Nanobody replacements against NADH dehydrogenase

The target is NADH dehydrogenase from Pseudomonadota: MPSGSPRASRAPSDQRMKMSRERDAGGPIVRGLSAAGFRLDETTVLSAALLTVSDAEAWTPPPLAELTEEALAPILEPAPEFILIGTGDTLARPPRALVDALDARGIGVEAMDSRAAAKAWGVLRSEGRQIGAALYPLGGDPQR

The starting nanobody, numbered sequentially along its chain, is: EVQLVESGGGLVQAGGSLRLSCVASGITVEDSLLAWYRQPPGNERDWVATILRRIISYADSVKGRFTVSRDNAKNTLYLQMNSLEPEDTATYYCWDAMNDIWGQGTLVTVSS

Computed backbone of the complex, before any changes:
């Protein structure tokens, strides 16, 4: 899925389109978005996800207003430069206490809607940044 | 409809400076994931820099010499290029990652 990635390409006897090598080199990326969630490969779609540079896992997020470091533990080890928080269909504000706690550890927080966060993840990972992401569900679920 | 229009390219001597502009319509640069790429003559497009909110990233080859910024009132993304080298000669493009839209590019030629 080349969407979100710039392409400089050759035909495929070499033009794999950066397909499998690009995916493998960058760790988990979100390859598609739908009402069902964040597609990671042909068979894996997560409705909410925690992403690190090496792993993706399904996530049962608390309401955003109740989000804590504890809920984010899988993406905070090792400590990233910053994390992306995808807040669902629209931008919402994570708790100030969470942002302050992460700031005290030197971890930045960037909140955006989840579609933007998924795109940003792919771009920033291809740039080699040490980052984490927590993606709240798409599809108009008001809980998050 | 999303449109991106680059400008500010031209001929400059090595060591000189240029500022490129990318004027956007159909999106808000403040909230968008935007990037600068460049395509040297006869070569593939190379990533230069990315901006999303407060997150700014640069390719190693341009760190310390290039600065990305934006003017939200003018809905414009900028690339300030200092200490230009002949290797910076390329057509420079801005890119909107959310919509996968490219501008038409602006040519920068750095003479030695």
């Amino acid at each position: 899925m080349p969407s979100g990635s710039p392409r400089a390409s050759r035909a495929p006897s070499d033009q794999r389109m950066k397909m499998s090598r690009e995916r493998d080199a960058g760790g988990p990326i979100v390859r598609g978005l739908s009402a069902a969630g964040f597609r990671l490969d042909e068979t894996t779609v997560l409705s909410a996800a925690l992403l690190t540079v090496s792993d993706a896992e399904a996530w049962t997020p608390p309401p955003l207003a109740e989000l804590t470091e504890e809920a984010l533990a899988p993406i905070l080890e090792p400590a990233p430069e910053f994390i992306l928080i995808g807040t669902g269909d629209t931008l919402a504000r994570p708790p100030r206490a969470l942002v302050d706690a992460l700031d005290a550890r030197g971890i930045g927080v960037e909140a955006m809607d989840s579609r933007a966060a998924a795109k940003a993840w792919g771009v920033l990972r291809s740039e080699g940044r040490q980052i984490g992401a927590a993606l709240y569900p798409l599809g108009g679920d008001p809980q998050r | 409809e999303v449109q991106l229009v680059e400008s500010g390219g031209g001929l400059v001597q090595a060591g000189g400076s240029l500022r490129l502009s990318c004027v956007a319509s159909g999106i808000t640069v403040e909230d968008s994931l935007l990037a600068w790429y460049r395509q040297p003559p006869g070569n593939e497009r190379d990533w230069v820099a990315t901006i999303l909110r407060r997150i700014i990233s640069y390719a190693d080859s341009v760190k310390g010499r290039f600065t990305v910024s934006r003017d939200n009132a003018k809905n414009t993304l900028y690339l300030q290029m200092n200490s230009l080298e002949p290797e910076d000669t390329a057509t420079y493009y801005c890119w909107d990652a959310m919509n996968d839209i490219w501008g038409q590019g602006t040519l920068v030629t750095v003479s030695s």

Every structure and binding outcome here comes from computation rather than experiment.

The first candidate carries R53F and is predicted to bind the target less readily than the starting design. In CDR2, binder Arg53 rests against target Glu110, whereas the Phe53 version cannot be placed reliably on the target. A positive side chain probably suits this acidic neighbour better than a nonpolar ring. The starting design remains the reference, the best design so far, on which each candidate is built.

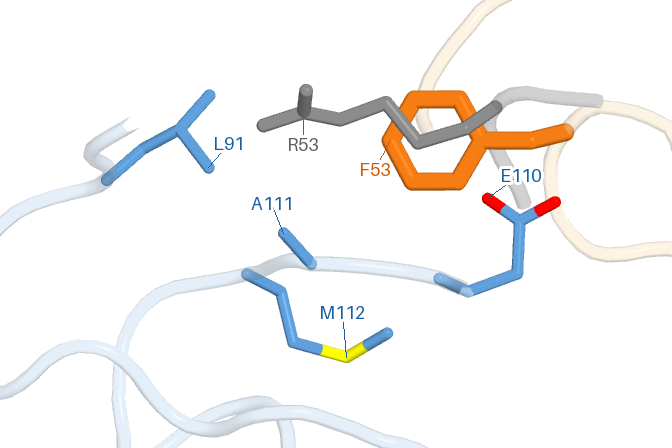
R53F, with the old side chain in gray, the new one in orange, and target Leu91, Glu110, Ala111 and Met112 in blue. In every panel, a dashed line is a polar contact in that particular model; a bond that most other predictions lack is treated as absent in the text.

The binder carrying L52V outperforms the reference in predicted binding. Leu52, in CDR2, only grazes target Met112 and Ala120. With valine, the binder shifts and residue 52 settles against target Leu124. The shorter, branched side chain may find a closer hydrophobic fit in this pose. This candidate becomes the reference.

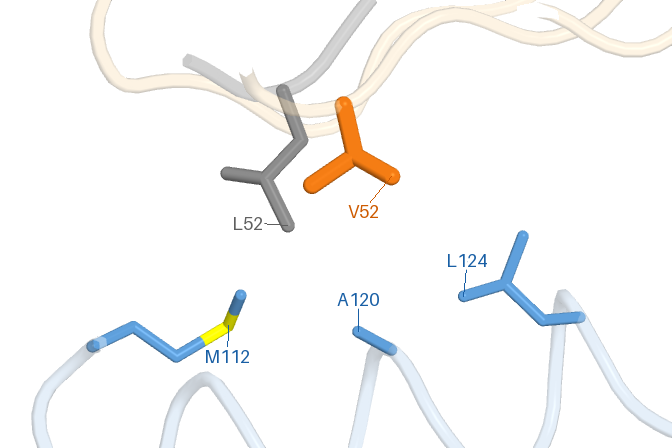
L52V beside target Met112, Ala120 and Leu124.

The V52L + I55W replacements greatly enhance predicted affinity. Binder residue 52 returns to leucine and only brushes target Leu84, Met112 and Leu124. Also in CDR2, Ile55 lies against target Phe82, Glu110 and Leu124, while Trp55 spreads across Glu81, Phe82, Gly108 and Glu110 and hydrogen bonds to Glu110. As the pose adjusts, binder Ser57 meets target Arg129, binder Trp95 meets target Val123, and the binder's Met98 backbone bonds to target Lys119, although binder Arg54 loses a salt bridge to Glu110.

Only Trp55 distinguishes this candidate from the starting design, so the gain over the start belongs to it. Its indole offers a broad face and a hydrogen bond donor, which plausibly suits a patch that is both aromatic and acidic. The new reference carries Leu52 and Trp55.

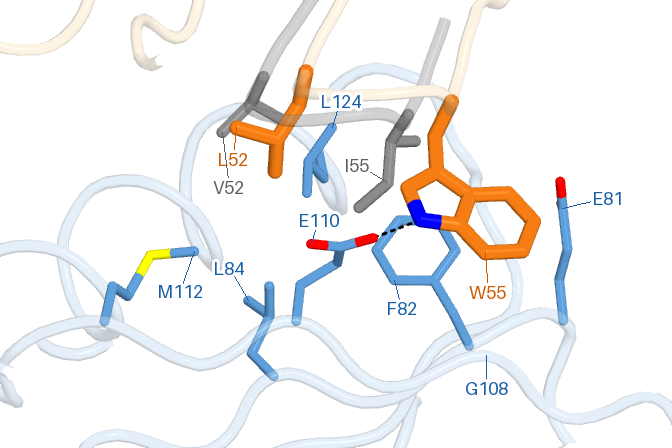
V52L + I55W among target Glu81, Phe82, Leu84, Gly108, Glu110, Met112 and Leu124.

The binder is next modified through T50A, and its computed affinity falls sharply. Thr50, in CDR2, sits against target Glu127 and hydrogen bonds to it. Alanine has no hydroxyl and scarcely reaches target Val123 and Leu124. The binder moves, its Trp47 and Ser57 lose their own hydrogen bonds to Glu127, and Ser57 stops packing against target Arg129. The threonine appears to anchor a polar network around the glutamate, and it is kept.

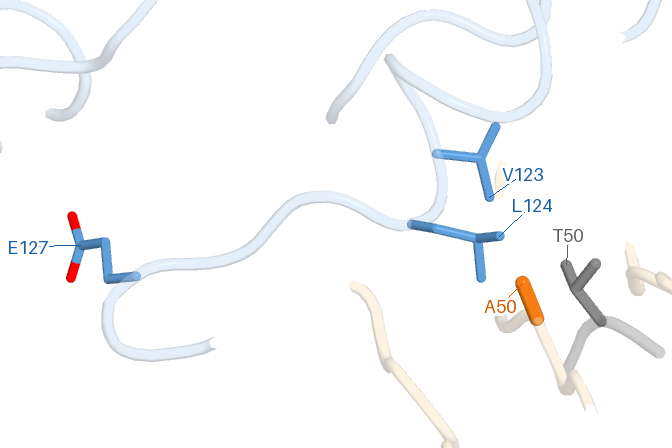
T50A near target Val123, Leu124 and Glu127.

With R53H + I56R, both in CDR2, the binder is expected to bind less readily. In the reference, binder Arg53 lies along target Glu110, forms a salt bridge with it and hydrogen bonds to the backbone of target Ala111. In a shifted pose, His53 touches and hydrogen bonds to Glu110 but lacks the salt bridge and the Ala111 bond. Binder residue 56 bonds to target Arg129 through its backbone with either side chain. This points toward position 53 as the cause, though the pair does not isolate it. Neither replacement is kept.

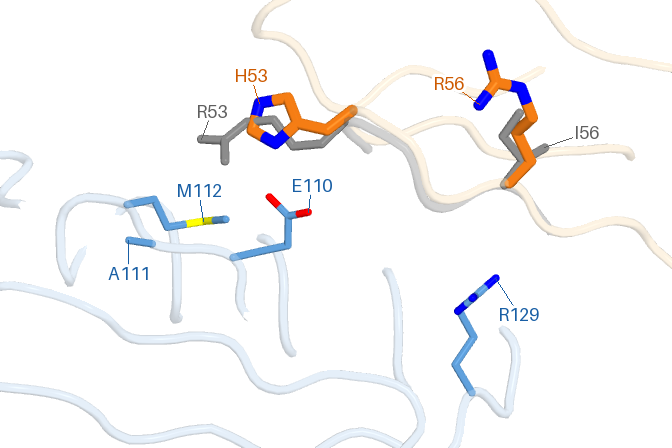
R53H + I56R with target Glu110, Ala111, Met112 and Arg129.

The candidate carrying S57Y surpasses the reference in modelled binding. Ser57, in CDR2, hydrogen bonds to target Glu127 and Arg129. Tyr57 instead hydrogen bonds to target Glu81 and lies against both Glu81 and Arg129. The pose changes, bringing binder Leu33 onto target Leu124. In exchange, binder Trp47 loses its hydrogen bond to Glu127, binder Ile56 its backbone bond to Arg129, and binder Met98 its packing with target Lys119. A ring that covers more surface while keeping a hydroxyl seems to outweigh these losses. Tyr57 joins Trp55 in the reference.

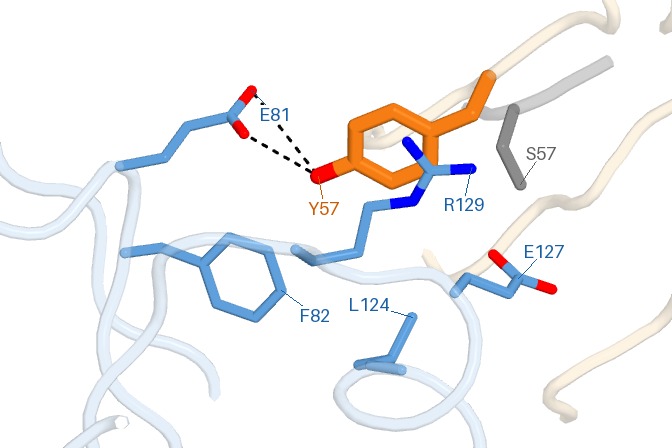
S57Y among target Glu81, Phe82, Leu124, Glu127 and Arg129.

The L33V + Y57G replacements strongly reduce predicted affinity. Leu33, in CDR1, fits against Ala120, Val123 and Leu124 on a target helix, while the shorter valine only skims Ala120 and Val123. Binder Gly57 gives up the tyrosine's hold on target Glu81 and hardly touches Glu127 and Arg129. The binder repositions and regains the Ile56 backbone bond to target Arg129. Both replacements remove packing, so the loss cannot be assigned to either alone, and the reference stands.

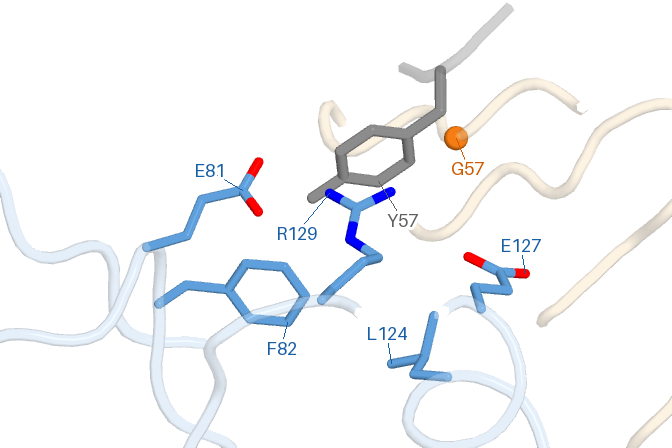
Y57G with target Glu81, Phe82, Leu124, Glu127 and Arg129.

When the binder is modified through W55I, its computed affinity drops steeply. Binder Trp55 covers target Glu81, Phe82, Gly108 and Glu110, and restoring the original isoleucine leaves no dependable model of the complex. Isoleucine has neither the indole's breadth nor its donor for Glu110, which agrees with the earlier gain at this position. The contacts do not explain why Ile55 allows a defined pose in the starting design but not alongside Tyr57. Trp55 stays.

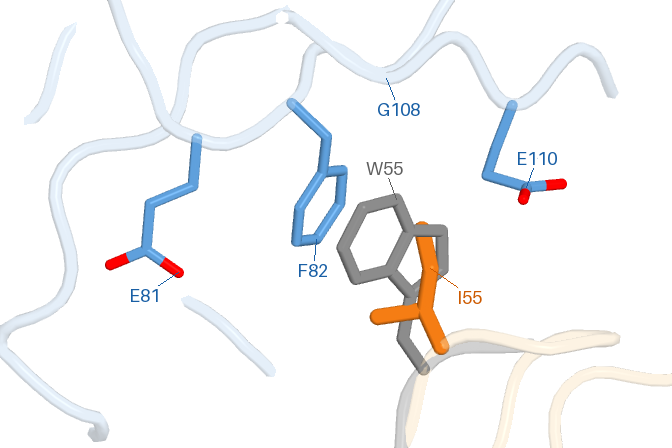
W55I beside target Glu81, Phe82, Gly108 and Glu110.

With L33R, the binder is predicted to bind far less readily. Binder Leu33 faces target Ala120, Val123 and Leu124, all nonpolar, and the arginine version finds no convincing pose. A likely reason is that a long, charged side chain would have to shed water against a patch that offers it no compensating partner. The reference keeps Leu33.

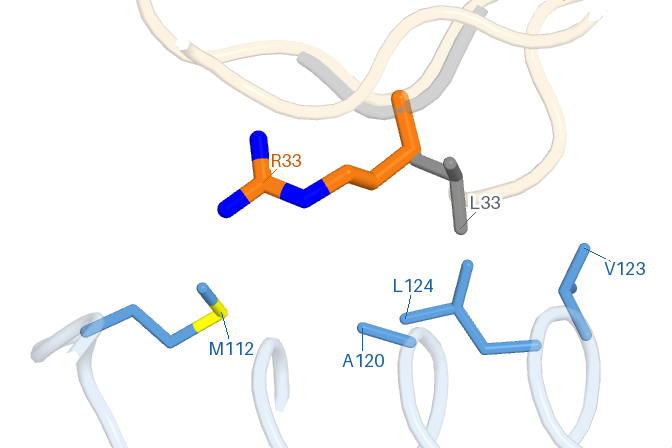
L33R laid onto the earlier design's pose, with target Met112, Ala120, Val123 and Leu124.

The candidate carrying R54Y falls far short of the reference in predicted binding. In the current reference, Arg54 of CDR2 forms a salt bridge with target Glu110. Tyrosine can donate a hydrogen bond but brings no positive charge, and its placement on the target is too uncertain to read contacts from. As at binder position 53, charge pairing with Glu110 appears to matter. Arg54 is retained.

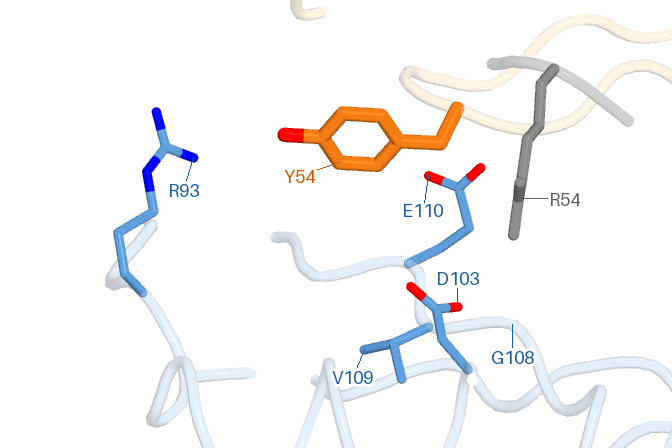
R54Y near target Arg93, Asp103, Gly108, Val109 and Glu110.

The Y57D replacement greatly reduces modelled affinity. Binder Asp57 still touches target Arg129 and makes a salt bridge with it, but it loses the tyrosine's contacts with target Glu81 and puts a negative charge near target Glu127. In the altered pose, binder Leu33 leaves target Leu124 and binder Trp55 leaves Glu81, while binder Met98 gains contact with target Lys119. Repulsion and lost packing probably cost more than the salt bridge returns, a reminder to check all the neighbours of a new charge. Tyr57 stays.

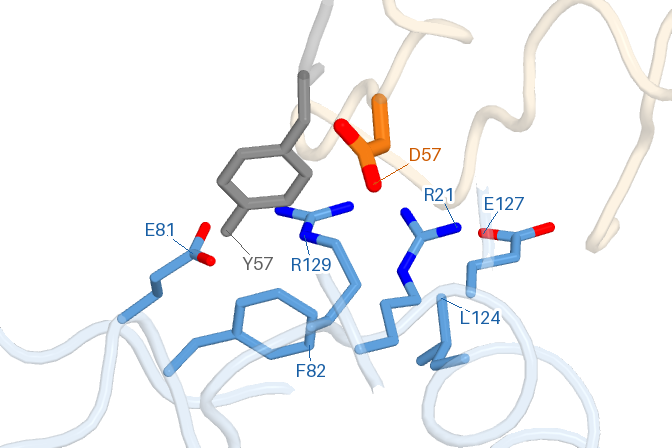
Y57D among target Arg21, Glu81, Phe82, Leu124, Glu127 and Arg129.

The binder is then modified through M98Y, and its predicted affinity holds about steady. Met98, in CDR3, lies against target Ala116 and Ala120, while Tyr98 lies against Ala116 and Lys119. The pose moves, separating binder Leu33 from target Leu124 and binder Ala97 from target Val123. Either large side chain seems able to cover this stretch of helix, though the contacts do not show why the losses elsewhere cost so little. The reference keeps Met98.

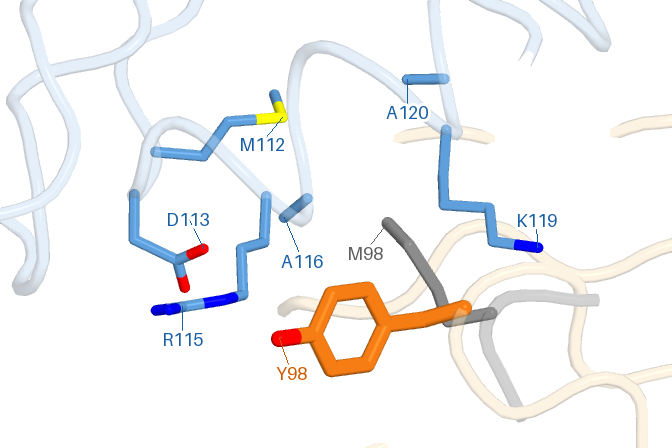
M98Y beside target residues including Ala116, Lys119 and Ala120.

With W55M, the binder is expected to bind much less readily. No trustworthy pose emerges to replace the contacts of binder Trp55 with target Glu81, Phe82, Gly108 and Glu110. Methionine is hydrophobic and flexible but, like isoleucine, has no flat ring and cannot donate a hydrogen bond to Glu110. Hydrophobicity alone therefore seems insufficient here, and the replacement is dropped.

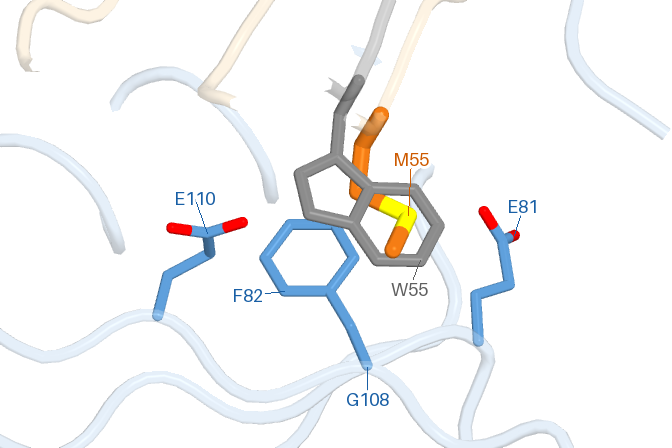
W55M with target Glu81, Phe82, Gly108 and Glu110.

The binder carrying L33D + M98A underperforms the reference by a wide margin in computed binding. Its original Leu33 and Met98 together cover Ala116, Ala120, Val123 and Leu124 along the target helix, and the new candidate cannot be positioned with confidence. Aspartate would bring a charge to that nonpolar surface, and alanine would leave part of it uncovered. Their separate effects are unknown, and neither is carried forward.

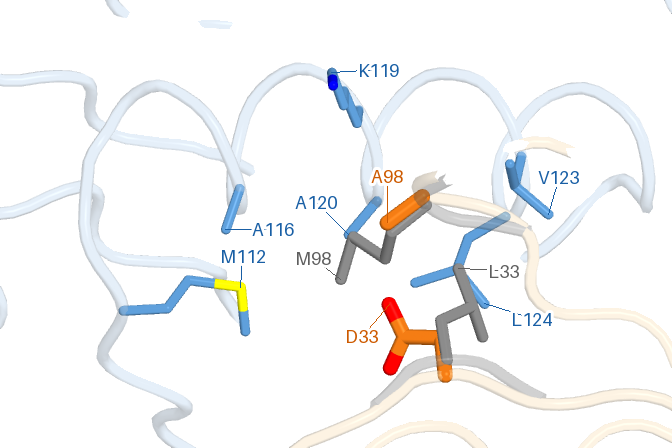
L33D + M98A laid onto the earlier design's pose, with target Met112, Ala116, Lys119, Ala120, Val123 and Leu124.

The A97L replacement sharply reduces predicted affinity. Ala97, in CDR3, touches target Val123, and leucine reaches both Val123 and Ala120. However, the binder shifts and its Leu33 loses target Ala120, Val123 and Leu124. New contacts do not compensate: binder Leu52 and the Arg53 backbone engage target Glu110, and binder Arg54 forms a salt bridge with target Asp103. The larger side chain apparently crowds Leu33 off the helix they share. Ala97 is kept.

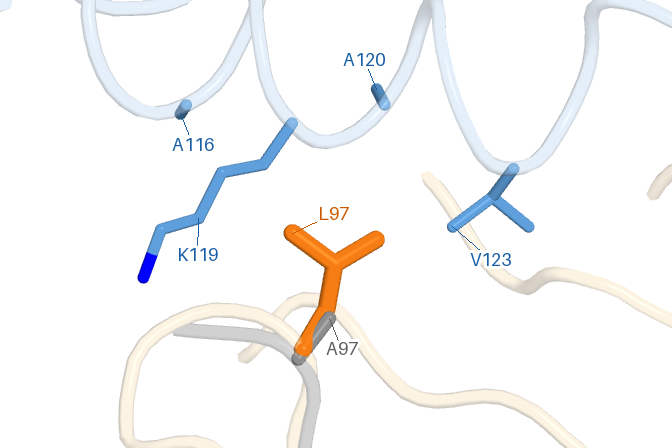
A97L, with the old binder laid onto the new pose, near target Ala116, Lys119, Ala120 and Val123.

Modified through T50L + D100N, the binder suffers a large fall in modelled affinity. Leu50 cannot make the hydrogen bond that Thr50 gives to target Glu127, while binder Asp100, in CDR3, has no consistent target contact to begin with. The candidate yields no reliable pose. Loss of the hydroxyl would fit the T50A result, but an indirect effect of D100N cannot be excluded. The reference is unchanged.

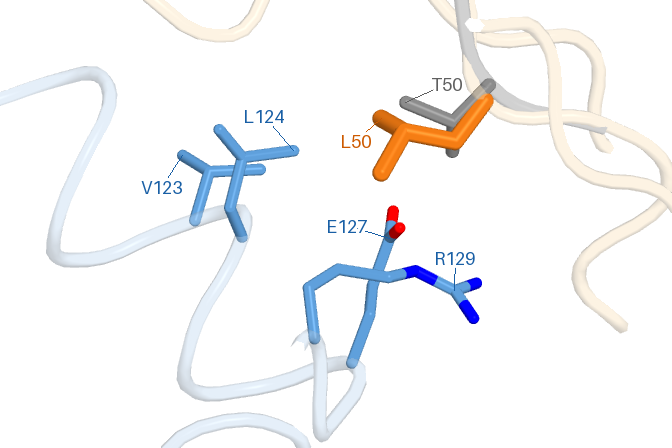
T50L laid onto the earlier design's pose, with target Val123, Leu124, Glu127 and Arg129.

With L33F, the binder is predicted to bind far less readily. Phenylalanine keeps the nonpolar character that binder Leu33 presents to target Ala120, Val123 and Leu124, yet no well-defined complex results. The rigid ring may be too bulky for the space, suggesting that shape matters here as well as hydrophobicity. Leu33 remains.

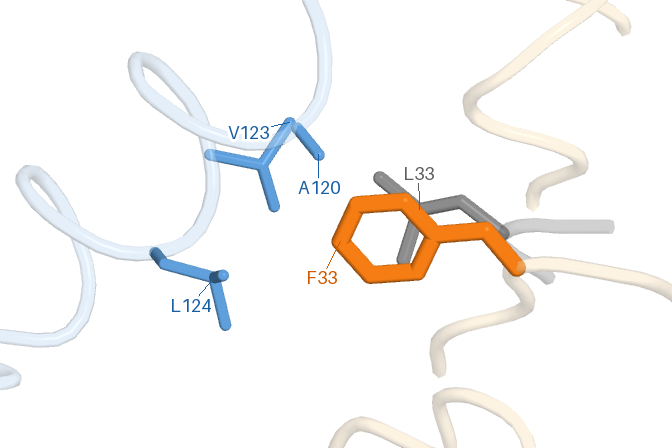
L33F beside target Ala120, Val123 and Leu124.

The candidate carrying L33I + Y57F trails far behind the reference in predicted binding. Binder Ile33 keeps target Ala120 but loses Val123 and Leu124. Binder Phe57, lacking the hydroxyl, loses target Glu81 and rests against Phe82, Leu124 and Arg129. In the shifted pose, binder Trp47 regains its hydrogen bond to target Glu127 and binder Leu52 meets target Glu110, but binder Trp55 and Ala97 lose target Glu81 and Val123, respectively. Altered branching, the missing hydroxyl or both could be responsible, conservative as each change looks. Neither is kept.

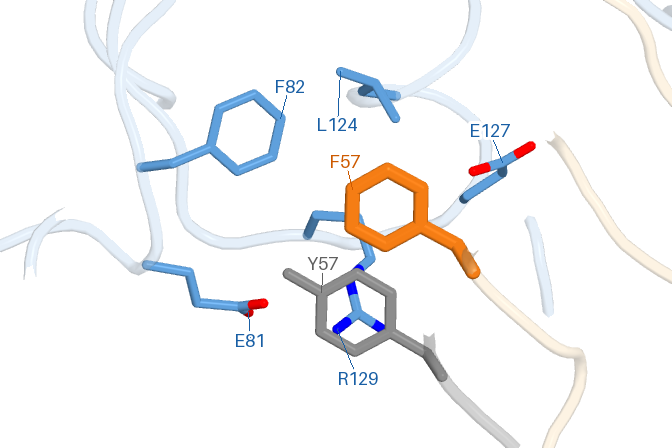
Y57F among target Glu81, Phe82, Leu124, Glu127 and Arg129.

The best design overall is the starting nanobody with I55W + S57Y. It has a confidently modelled interface and is predicted to bind far better than the start.

Its sequence is: EVQLVESGGGLVQAGGSLRLSCVASGITVEDSLLAWYRQPPGNERDWVATILRRWIYYADSVKGRFTVSRDNAKNTLYLQMNSLEPEDTATYYCWDAMNDIWGQGTLVTVSS

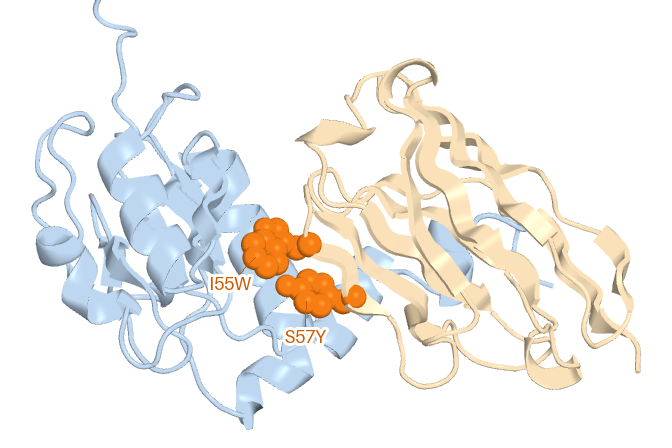
The whole final complex, with the target in pale blue, the binder in pale orange and the I55W + S57Y side chains as orange spheres.

Against this target, the predictions favor a CDR2 with aromatic side chains that can also hydrogen bond. Binder Trp55 covers the surface around target Phe82 and bonds to Glu110, while binder Tyr57 spans target Glu81 and Arg129. They also favor arginines at binder positions 53 and 54 to pair with target Glu110, and threonine at 50 to offer a hydroxyl to target Glu127, against which framework Trp47 also rests. Along the target helix from Ala116 to Leu124, the preference is for closely fitted nonpolar packing: leucine at binder position 33, supported by Trp95, a small alanine at 97, and either methionine or tyrosine at 98.

The predictions disfavor isoleucine or methionine at binder position 55, an acidic side chain at 57, loss of the positive charges at 53 and 54, and loss of the hydroxyl at 50. They also argue against a charge or a ring at 33 and extra bulk at 97. A new local contact is best judged by what happens to the rest of the interface, since it can come at the expense of packing elsewhere.